User: The target is a DUF7344 domain-containing protein from unclassified Halobacteriales, a group of salt-loving archaea, and the binder is an antibody Fv.
Target sequence: MTEGPAGLPEDVIEDLVADEGCRAVLSHLAAREDPATVDDLARALAAREAGVPEDAVADEAVTTHREALFQRHLPKLTPTGVVEYDSLLCTVALDTDDERLRSRLQPFLVGTPAIRPRP
Starting binder, heavy-chain then light-chain: VH: EVQLVESGGGLVQPGRSLRLSCAASGFDFSTRSMHWARQVPGKGLEWVSGISGRRSTTEYADSVKGRFAMSRDNAKNSLYLEMNSLRTEDTALYYCAKGAPQTVGGFGGGLDVWGQGTTVTVSS VL: DIQMTQSPSSLSASVGDRVTITCRASQSIINFLSWYQQKPGKAPKLLINSANDLQSGVPPWFSGSGSGTDFTLTISSLQPEDFATYYCQQLYSPPTTFGQGTKVEIK

Co-folded model of the target and the binder:
């Protein structure tokens, strides 16, 4: 199978969606029009993991997820071109309009529990 | 070559406004974050504000929040800083600077090109 | 805001000396630190990203090290063109902040 002329390779899409951390980042960004700060992302991911509202997340959990973003998730995401990271502003934005990626993320967007805030 | 040329500096009284401009050339302006930094002569550097290359997300130093407004015109390759309610402590040389392309794994995309600056003096 | 503290504020050195400048962050910034050189009357020049990644065109006698809160810029053999003021900058948490600078002067 060869990739389509206007999209990401299918194996890249599968790899990113299979990675729980990358999937969570992409799902959060896909629900937004604007870039997210790394701090906002970290808090959202921590809230998702703990099953609590963002304003109830422990600061230690936010710090843990912020480190995971820099050590694991962003290094995997940015080389693919699906996100753009700005280090001076500490912002991340979705940098693709690939419909297959968005379709693969859909179960993680619409199944929103009452405890996961939406941007 | 990449060039950044600031203009619009001058002498103004406290409480007044001033608009700085930065003309950019030699790179794809719309894809790069752009920044203002300032320096009091003989003193250190202070980051003032930044604007992303996408969706024009802005950030400001606490010392200027609510008084300064940054914008960009990608069609004109131009960056602007509207400085309102100026104070004597805003006196400085103001630099326009370009954010480096960010590579993940290294994470440190600093300010890789700077203009020569435009002087703002706020004095009664 | 993350405070960046440089040491020393100034130093005197001779051509050929090994020069060490330190930068301390008020909280961990992992390795999100840049170093700049500024000569009198000139704009700053970016030397190092990510604590230890030399920018293209930067002489090989510059190096950076550290992680977490403590960082070092080393000039292994000071050259005449290296007399300048050096600044660190954290890029971990907005707003990005600079250290106060370290002036390297001719002895």
């Amino acid at each position: 199978m060869t990739e389509g002329p206007a999209g990401l390779p299918e194996d890249v899409i599968e790899d990113l969606v299979a990675d729980e951390g990358c999937r969570a980042v992409l799902s959060h960004l896909a629900a937004r029009e604007d870039p997210a700060t790394v701090d906002d992302l970290a808090r959202a991911l921590a809230a998702r993991e703990a099953g609590v509202p963002e304003d109830a997340v422990a600061d230690e959990a936010v710090t843990t997820h912020r480190e995971a973003l820099f050590q694991r998730h962003l290094p995997k995401l940015t080389p693919t071109g699906v996100v753009e990271y700005d280090s001076l502003l500490c912002t991340v934005a979705l940098d693709t309009d690939d419909e297959r990626l968005r379709s693969r993320l859909q179960p993680f967007l619409v199944g929103t529990p009452a405890i996961r805030p939406r941007p | 070559e990449v060039q950044l040329v600031e203009s619009g500096g001058g002498l103004v009284q406290p409480g007044r406004s001033l608009r700085l401009s930065c003309a950019a050339s030699g790179f794809d302006f719309s894809t790069r974050s752009m920044h203002w930094a300032r320096q009091v002569p003989g003193k250190g550097l202070e980051w003032v504000s930044g604007i992303s290359g996408r969706r024009s997300t802005t950030e400001y130093a606490d010392s200027v929040k609510g008084r300064f407004a940054m914008s960009r015109d990608n069609a004109k390759n131009s960056l602007y800083l509207e400085m309102n309610s100026l104070r004597t402590e805003d006196t400085a040389l103001y630099y326009c600077a370009k954010g480096a392309p960010q590579t993940v794994g290294g994470f440190g995309g600093g300010l890789d090109v700077w203009g020569q600056g435009t002087t703002v003096t706020v004095s009664s | 805001d993350i405070q960046m503290t440089q040491s020393p504020s100034s130093l005197s050195a001779s051509v050929g000396d090994r020069v060490t400048i330190t930068c301390r962050a008020s909280q961990s910034i992992i390795n999100f630190l840049s170093w700049y050189q500024q000569k009198p009357g000139k704009a700053p020049k970016l030397l190092i990203n990510s604590a230890n990644d030399l920018q293209s065109g930067v002489p090989p006698w510059f190096s950076g090290s550290g992680s977490g809160t403590d960082f070092t810029l080393t000039i292994s053999s000071l050259q005449p063109e290296d007399f300048a003021t050096y600044y660190c900058q954290q890029l971990y948490s907005p707003p990005t902040t600079f250290g106060q600078g370290t002036k390297v002067e001719i002895k």
What does the site look like?

Advisor: It combines a helical face (R66, E67, F70, Q71, L74, P75, T78), strand residues (E84, Y85, D86, C90, T91, L94) and loops (E33, P35, T37, S87, L88, L89, D95). Greasy patches therefore sit among charged residues. Numbering runs sequentially along each chain. The structures and the binding outcomes are all model predictions, so experiments could disagree. The starting design is the first template, and a mutant replaces it only if predicted to bind better.

User: Is this binder improved by heavy-chain S52Y plus light-chain Y92F?

Advisor: It appears not; predicted binding worsens by a large margin, so the template stays. In the template, heavy-chain S52 only grazes target D86 and L89. Light-chain Y92 does more: it hydrogen-bonds to R66 through both backbone and side chain, and packs against R66 and F70. Phenylalanine has no hydroxyl, so losing that side-chain bond may contribute, but the pair doesn't separate the two effects. The mutant's own contacts can't be placed reliably.

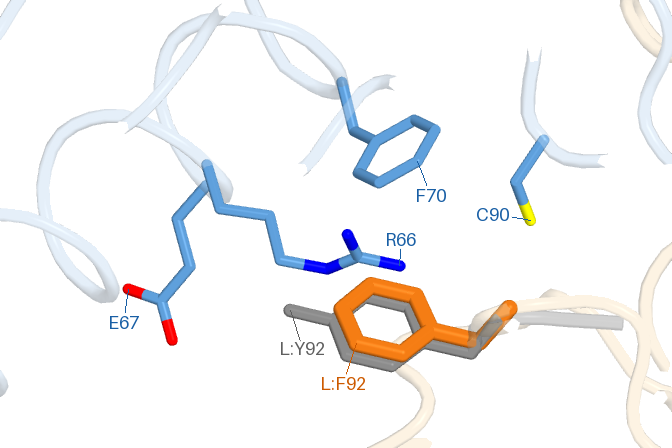
Light-chain Y92F laid onto the earlier pose, with the old side chain in gray, the new one in orange and target residues R66, E67, F70 and C90 in blue. Throughout, dashed lines are the polar contacts of just the one model drawn; the text goes by what most predictions agree on, which may be fewer bonds.

User: Can you tell me whether binding gets worse or better with heavy-chain Q102N and G110K together?

Advisor: Worse, most likely, and the template is kept. Q102 lightly touches target Y85, and G110 lightly touches L88. K110 brings a long, charged side chain close to a greasy leucine, which may be unfavorable. The new contacts are uncertain, though, and the mutations aren't tested apart.

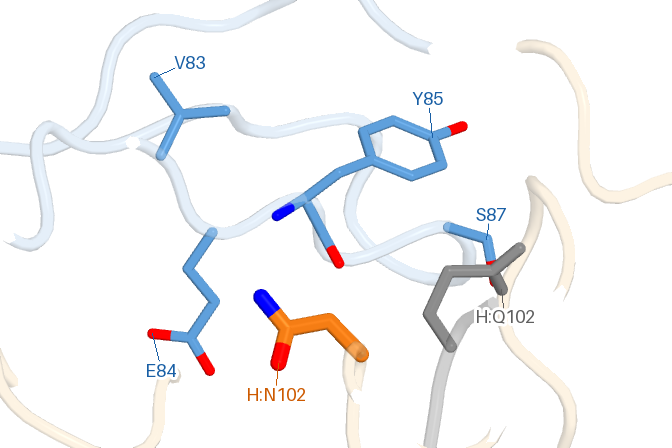
Heavy-chain Q102N laid onto the earlier pose, near target residues V83, E84, Y85 and S87.

User: Give me a call on heavy-chain S52Y alone: keep, cut, or indifferent?

Advisor: Cut; binding is predicted to worsen. This isolates one mutation from the first mutant. Serine is small and makes only slight contact with D86 and L89, so the likely problem is that tyrosine is too bulky here. The model gives no dependable placement for Y52 to confirm that.

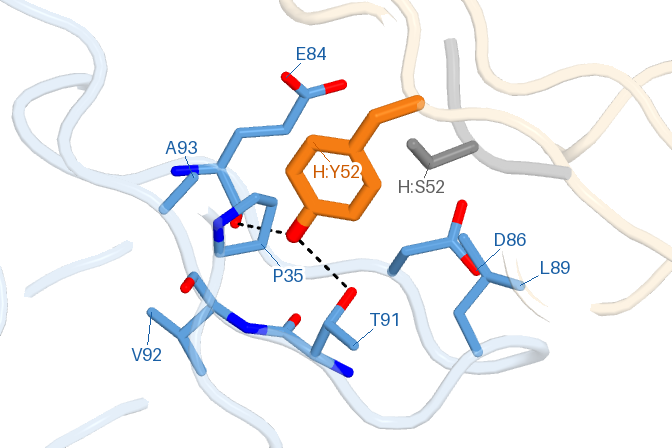
Heavy-chain S52Y, with target residues P35, E84, D86, L89, T91, V92 and A93.

User: Is heavy-chain S52G, which goes smaller instead, an upgrade?

Advisor: No, more of a sidegrade: predicted binding is about the same, and the template stands. G52 still brushes L89 but no longer reaches D86, and nearby heavy-chain T57 loses its packing on P35. S52 had little contact to lose, which may be why removing its side chain costs so little.

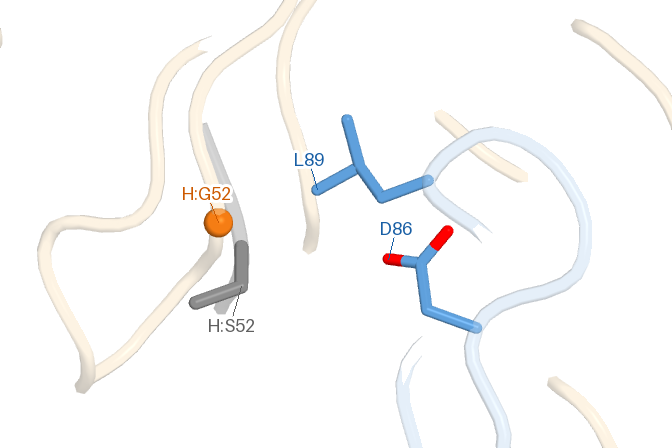
Heavy-chain S52G, with target residues D86 and L89.

User: Explain whether heavy-chain S33P with light-chain S93D gains or loses affinity compared with the template.

Advisor: It loses affinity, by prediction, and isn't carried forward. Heavy-chain S33 hydrogen-bonds to target D86, while light-chain S93 sits lightly against D39, R66 and C90. Proline has no hydroxyl to keep the D86 bond, a plausible part of the loss. The share due to S93D is unknown, and neither new residue is confidently placed.

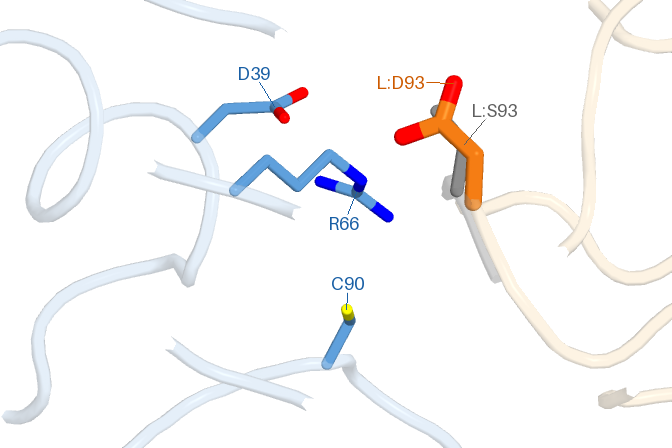
Light-chain S93D, with target residues D39, R66 and C90.

User: True or false: relative to the template, light-chain I30T plus F32W would favor binding.

Advisor: False; the pair is predicted to disfavor binding strongly, so the template is unchanged. I30 and F32 both pack against target F70. Threonine is more polar than isoleucine and tryptophan is bulkier than phenylalanine, so either swap could disturb that greasy contact. The model can't say with confidence where the new side chains go.

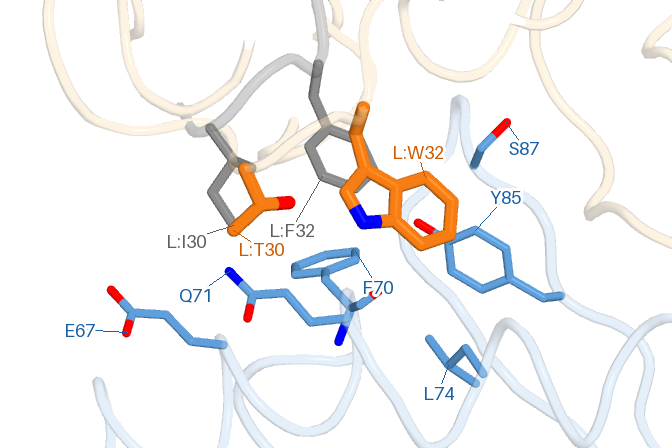
Light-chain I30T and F32W, with target residues E67, F70, Q71, L74, Y85 and S87.

User: Is the binder improved by heavy-chain T57Y?

Advisor: It appears so; predicted binding is better, and this mutant becomes the template. T57 packs only on P35, whereas Y57 packs on P35, T37, L89 and T91. Heavy-chain E59 gives up its own packing on L89. The larger aromatic side chain probably helps by covering more of the target.

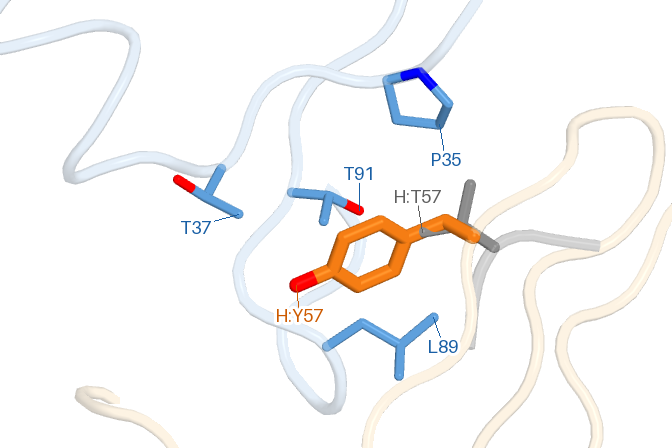
Heavy-chain T57Y, with target residues P35, T37, L89 and T91.

User: Starting from the Y57 template, does binding get worse or better with heavy-chain L111H and light-chain L91F?

Advisor: Most likely neither; predicted binding is about the same, so the template stays. H111 still packs on L88, as L111 did. F91 keeps the contact with S87 but drops the one with L88. A backbone hydrogen bond to S87 also passes from heavy-chain G109 to G108. Contacts here are mostly preserved or exchanged, in keeping with a flat result.

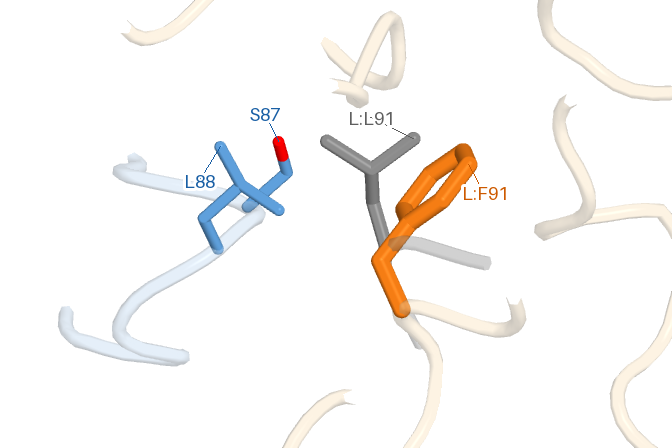
Light-chain L91F, with target residues S87 and L88.

User: Keep, cut, or indifferent on heavy-chain R55I plus Q102W?

Advisor: Cut; the model expects weaker binding. The R55 side chain hydrogen-bonds to the target backbone at E33 and L94 and packs on P35 and A93. I55 packs on E33, D34 and P35 but can't form those hydrogen bonds, a likely cost. W102 keeps the Y85 contact and adds T78, which evidently isn't enough to rescue the pair.

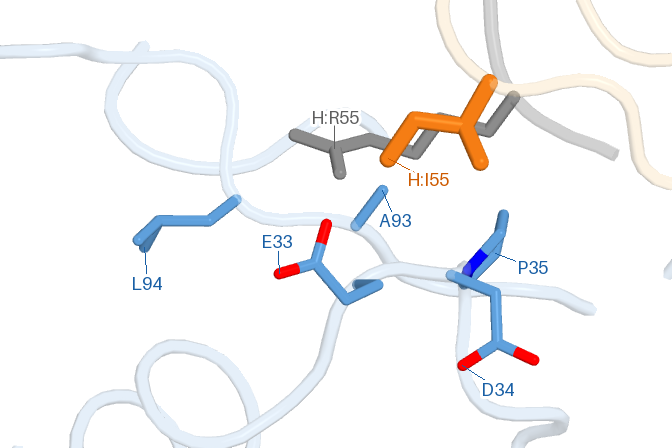
Heavy-chain R55I, with target residues E33, D34, P35, A93 and L94.

User: Is heavy-chain G110D with light-chain Y92F an upgrade?

Advisor: No, a marked downgrade by prediction, and the template holds. Y92F again puts at risk the side-chain hydrogen bond to R66, along with packing on R66 and F70. G110D places a charge near L88, which G110 only grazes. Either change could hurt, and the mutant's contacts are too uncertain to divide the blame.

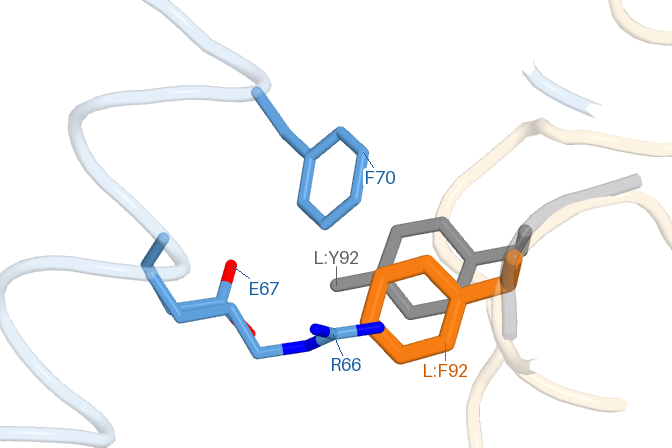
Light-chain Y92F, with target residues R66, E67 and F70.

User: Does heavy-chain G50I plus S52Y gain or lose affinity compared with the template?

Advisor: It loses affinity, heavily, in the predictions. G50 and S52 are both small and each just meets L89. Two bulkier side chains probably crowd this spot, and S52Y was already unfavorable alone in the starting design. The effect of G50I by itself remains untested, and the new pose is unreliable.

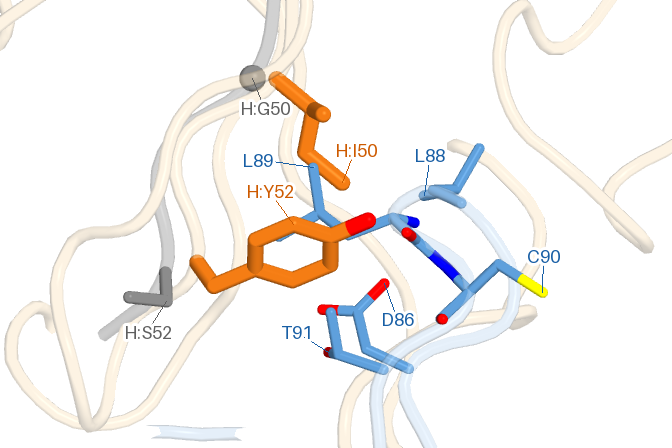
Heavy-chain G50I and S52Y laid onto the earlier pose, with target residues D86, L88, L89, C90 and T91.

User: True or false: light-chain I30L plus F32L would favor binding relative to the template.

Advisor: True, as predicted; the double mutant becomes the template. I30 lightly touches F70 and Q71, while L30 packs firmly on F70. L32 maintains the F70 packing that F32 had. Two flexible, greasy side chains seem to suit F70, though the separate contributions aren't known.

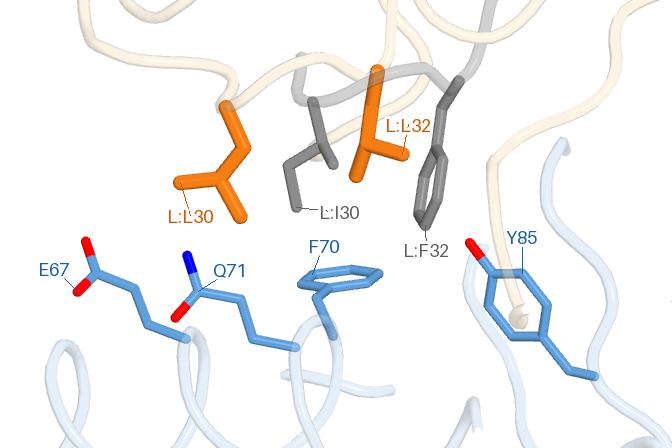
Light-chain I30L and F32L, with target residues E67, F70, Q71 and Y85.

User: Is that template improved by heavy-chain G109T plus light-chain P94S?

Advisor: It appears so; predicted binding is better, and both mutations are carried forward. T109 retains the backbone hydrogen bond to S87, and S94 still packs on C90. Elsewhere, heavy-chain F107 gains a backbone hydrogen bond to Y85 while Q102 loses its packing there. The new bond may help, but the contacts don't settle which mutation matters.

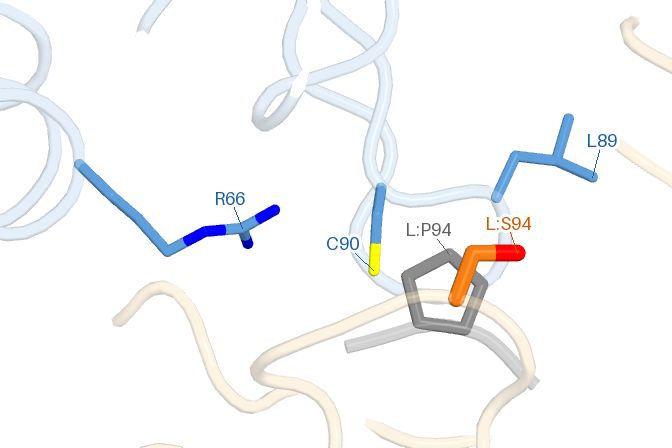
Light-chain P94S, with target residues R66, L89 and C90.

User: And does binding get worse or better with heavy-chain R55I and light-chain L30V?

Advisor: Worse, most likely, and by a large margin, so the template stays. I55 keeps packing on P35 but loses the side-chain hydrogen bonds to the backbone of E33 and L94. V30 merely brushes Q71, where L30 packs on E67 and F70. T109 gains a hydrogen bond to S87, yet that doesn't offset the rest. Both losses are plausible causes.

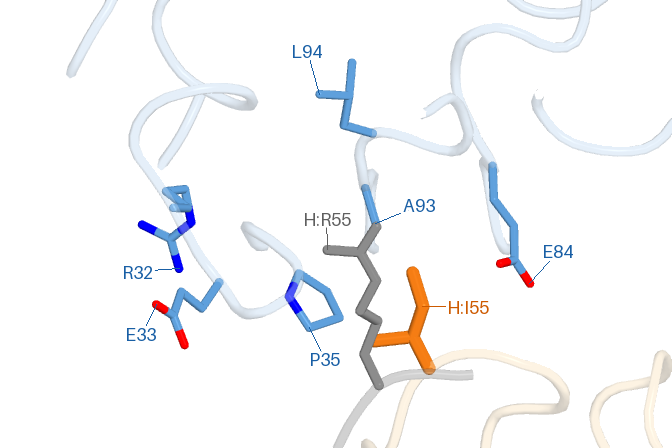
Heavy-chain R55I, with target residues R32, E33, P35, E84, A93 and L94.

User: Which design comes out best overall?

Advisor: The template that still stands: the start plus heavy-chain T57Y and G109T, and light-chain I30L, F32L and P94S. It is predicted to bind far better than the start, with a confidently modelled interface.
Best design, heavy-chain then light-chain: VH: EVQLVESGGGLVQPGRSLRLSCAASGFDFSTRSMHWARQVPGKGLEWVSGISGRRSYTEYADSVKGRFAMSRDNAKNSLYLEMNSLRTEDTALYYCAKGAPQTVGGFGTGLDVWGQGTTVTVSS VL: DIQMTQSPSSLSASVGDRVTITCRASQSILNLLSWYQQKPGKAPKLLINSANDLQSGVPPWFSGSGSGTDFTLTISSLQPEDFATYYCQQLYSSPTTFGQGTKVEIK

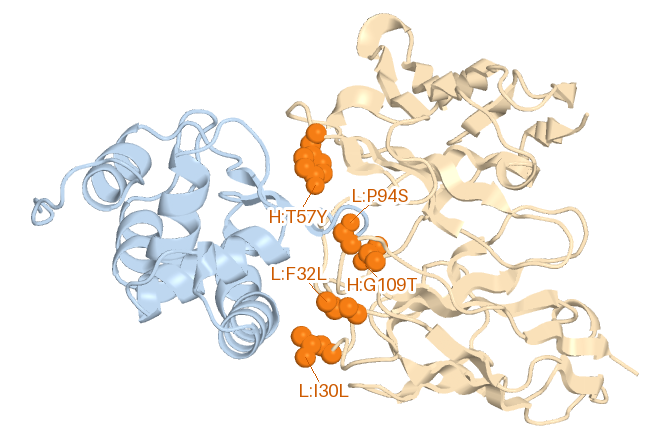
The whole complex, with the target in pale blue, the binder in pale orange and the side chains that differ from the start as orange spheres.

User: So what does this target want from a binder?

Advisor: The predictions favor a broad aromatic at heavy-chain 57, where tyrosine spans P35, L89 and T91; this is the clearest gain, since it was tested alone. They favor small residues at heavy-chain 52: glycine is tolerated, tyrosine is not. Arginine at heavy-chain 55 looks worth keeping for its hydrogen bonds to the target backbone, though both isoleucine mutants carried a second mutation.

Around F70, leucines at light-chain 30 and 32 are the favored pair, while the threonine-tryptophan pair fares badly. Light-chain Y92 is best left alone near R66 and F70, with the caution that Y92F was never tested by itself. Heavy-chain S33, which bonds to D86, also seems worth preserving, with similar doubt. T109 and S94 are favored together, without clear individual credit. What to avoid, then, is bulk at heavy-chain 52 and, more tentatively, charge at heavy-chain 110 beside L88.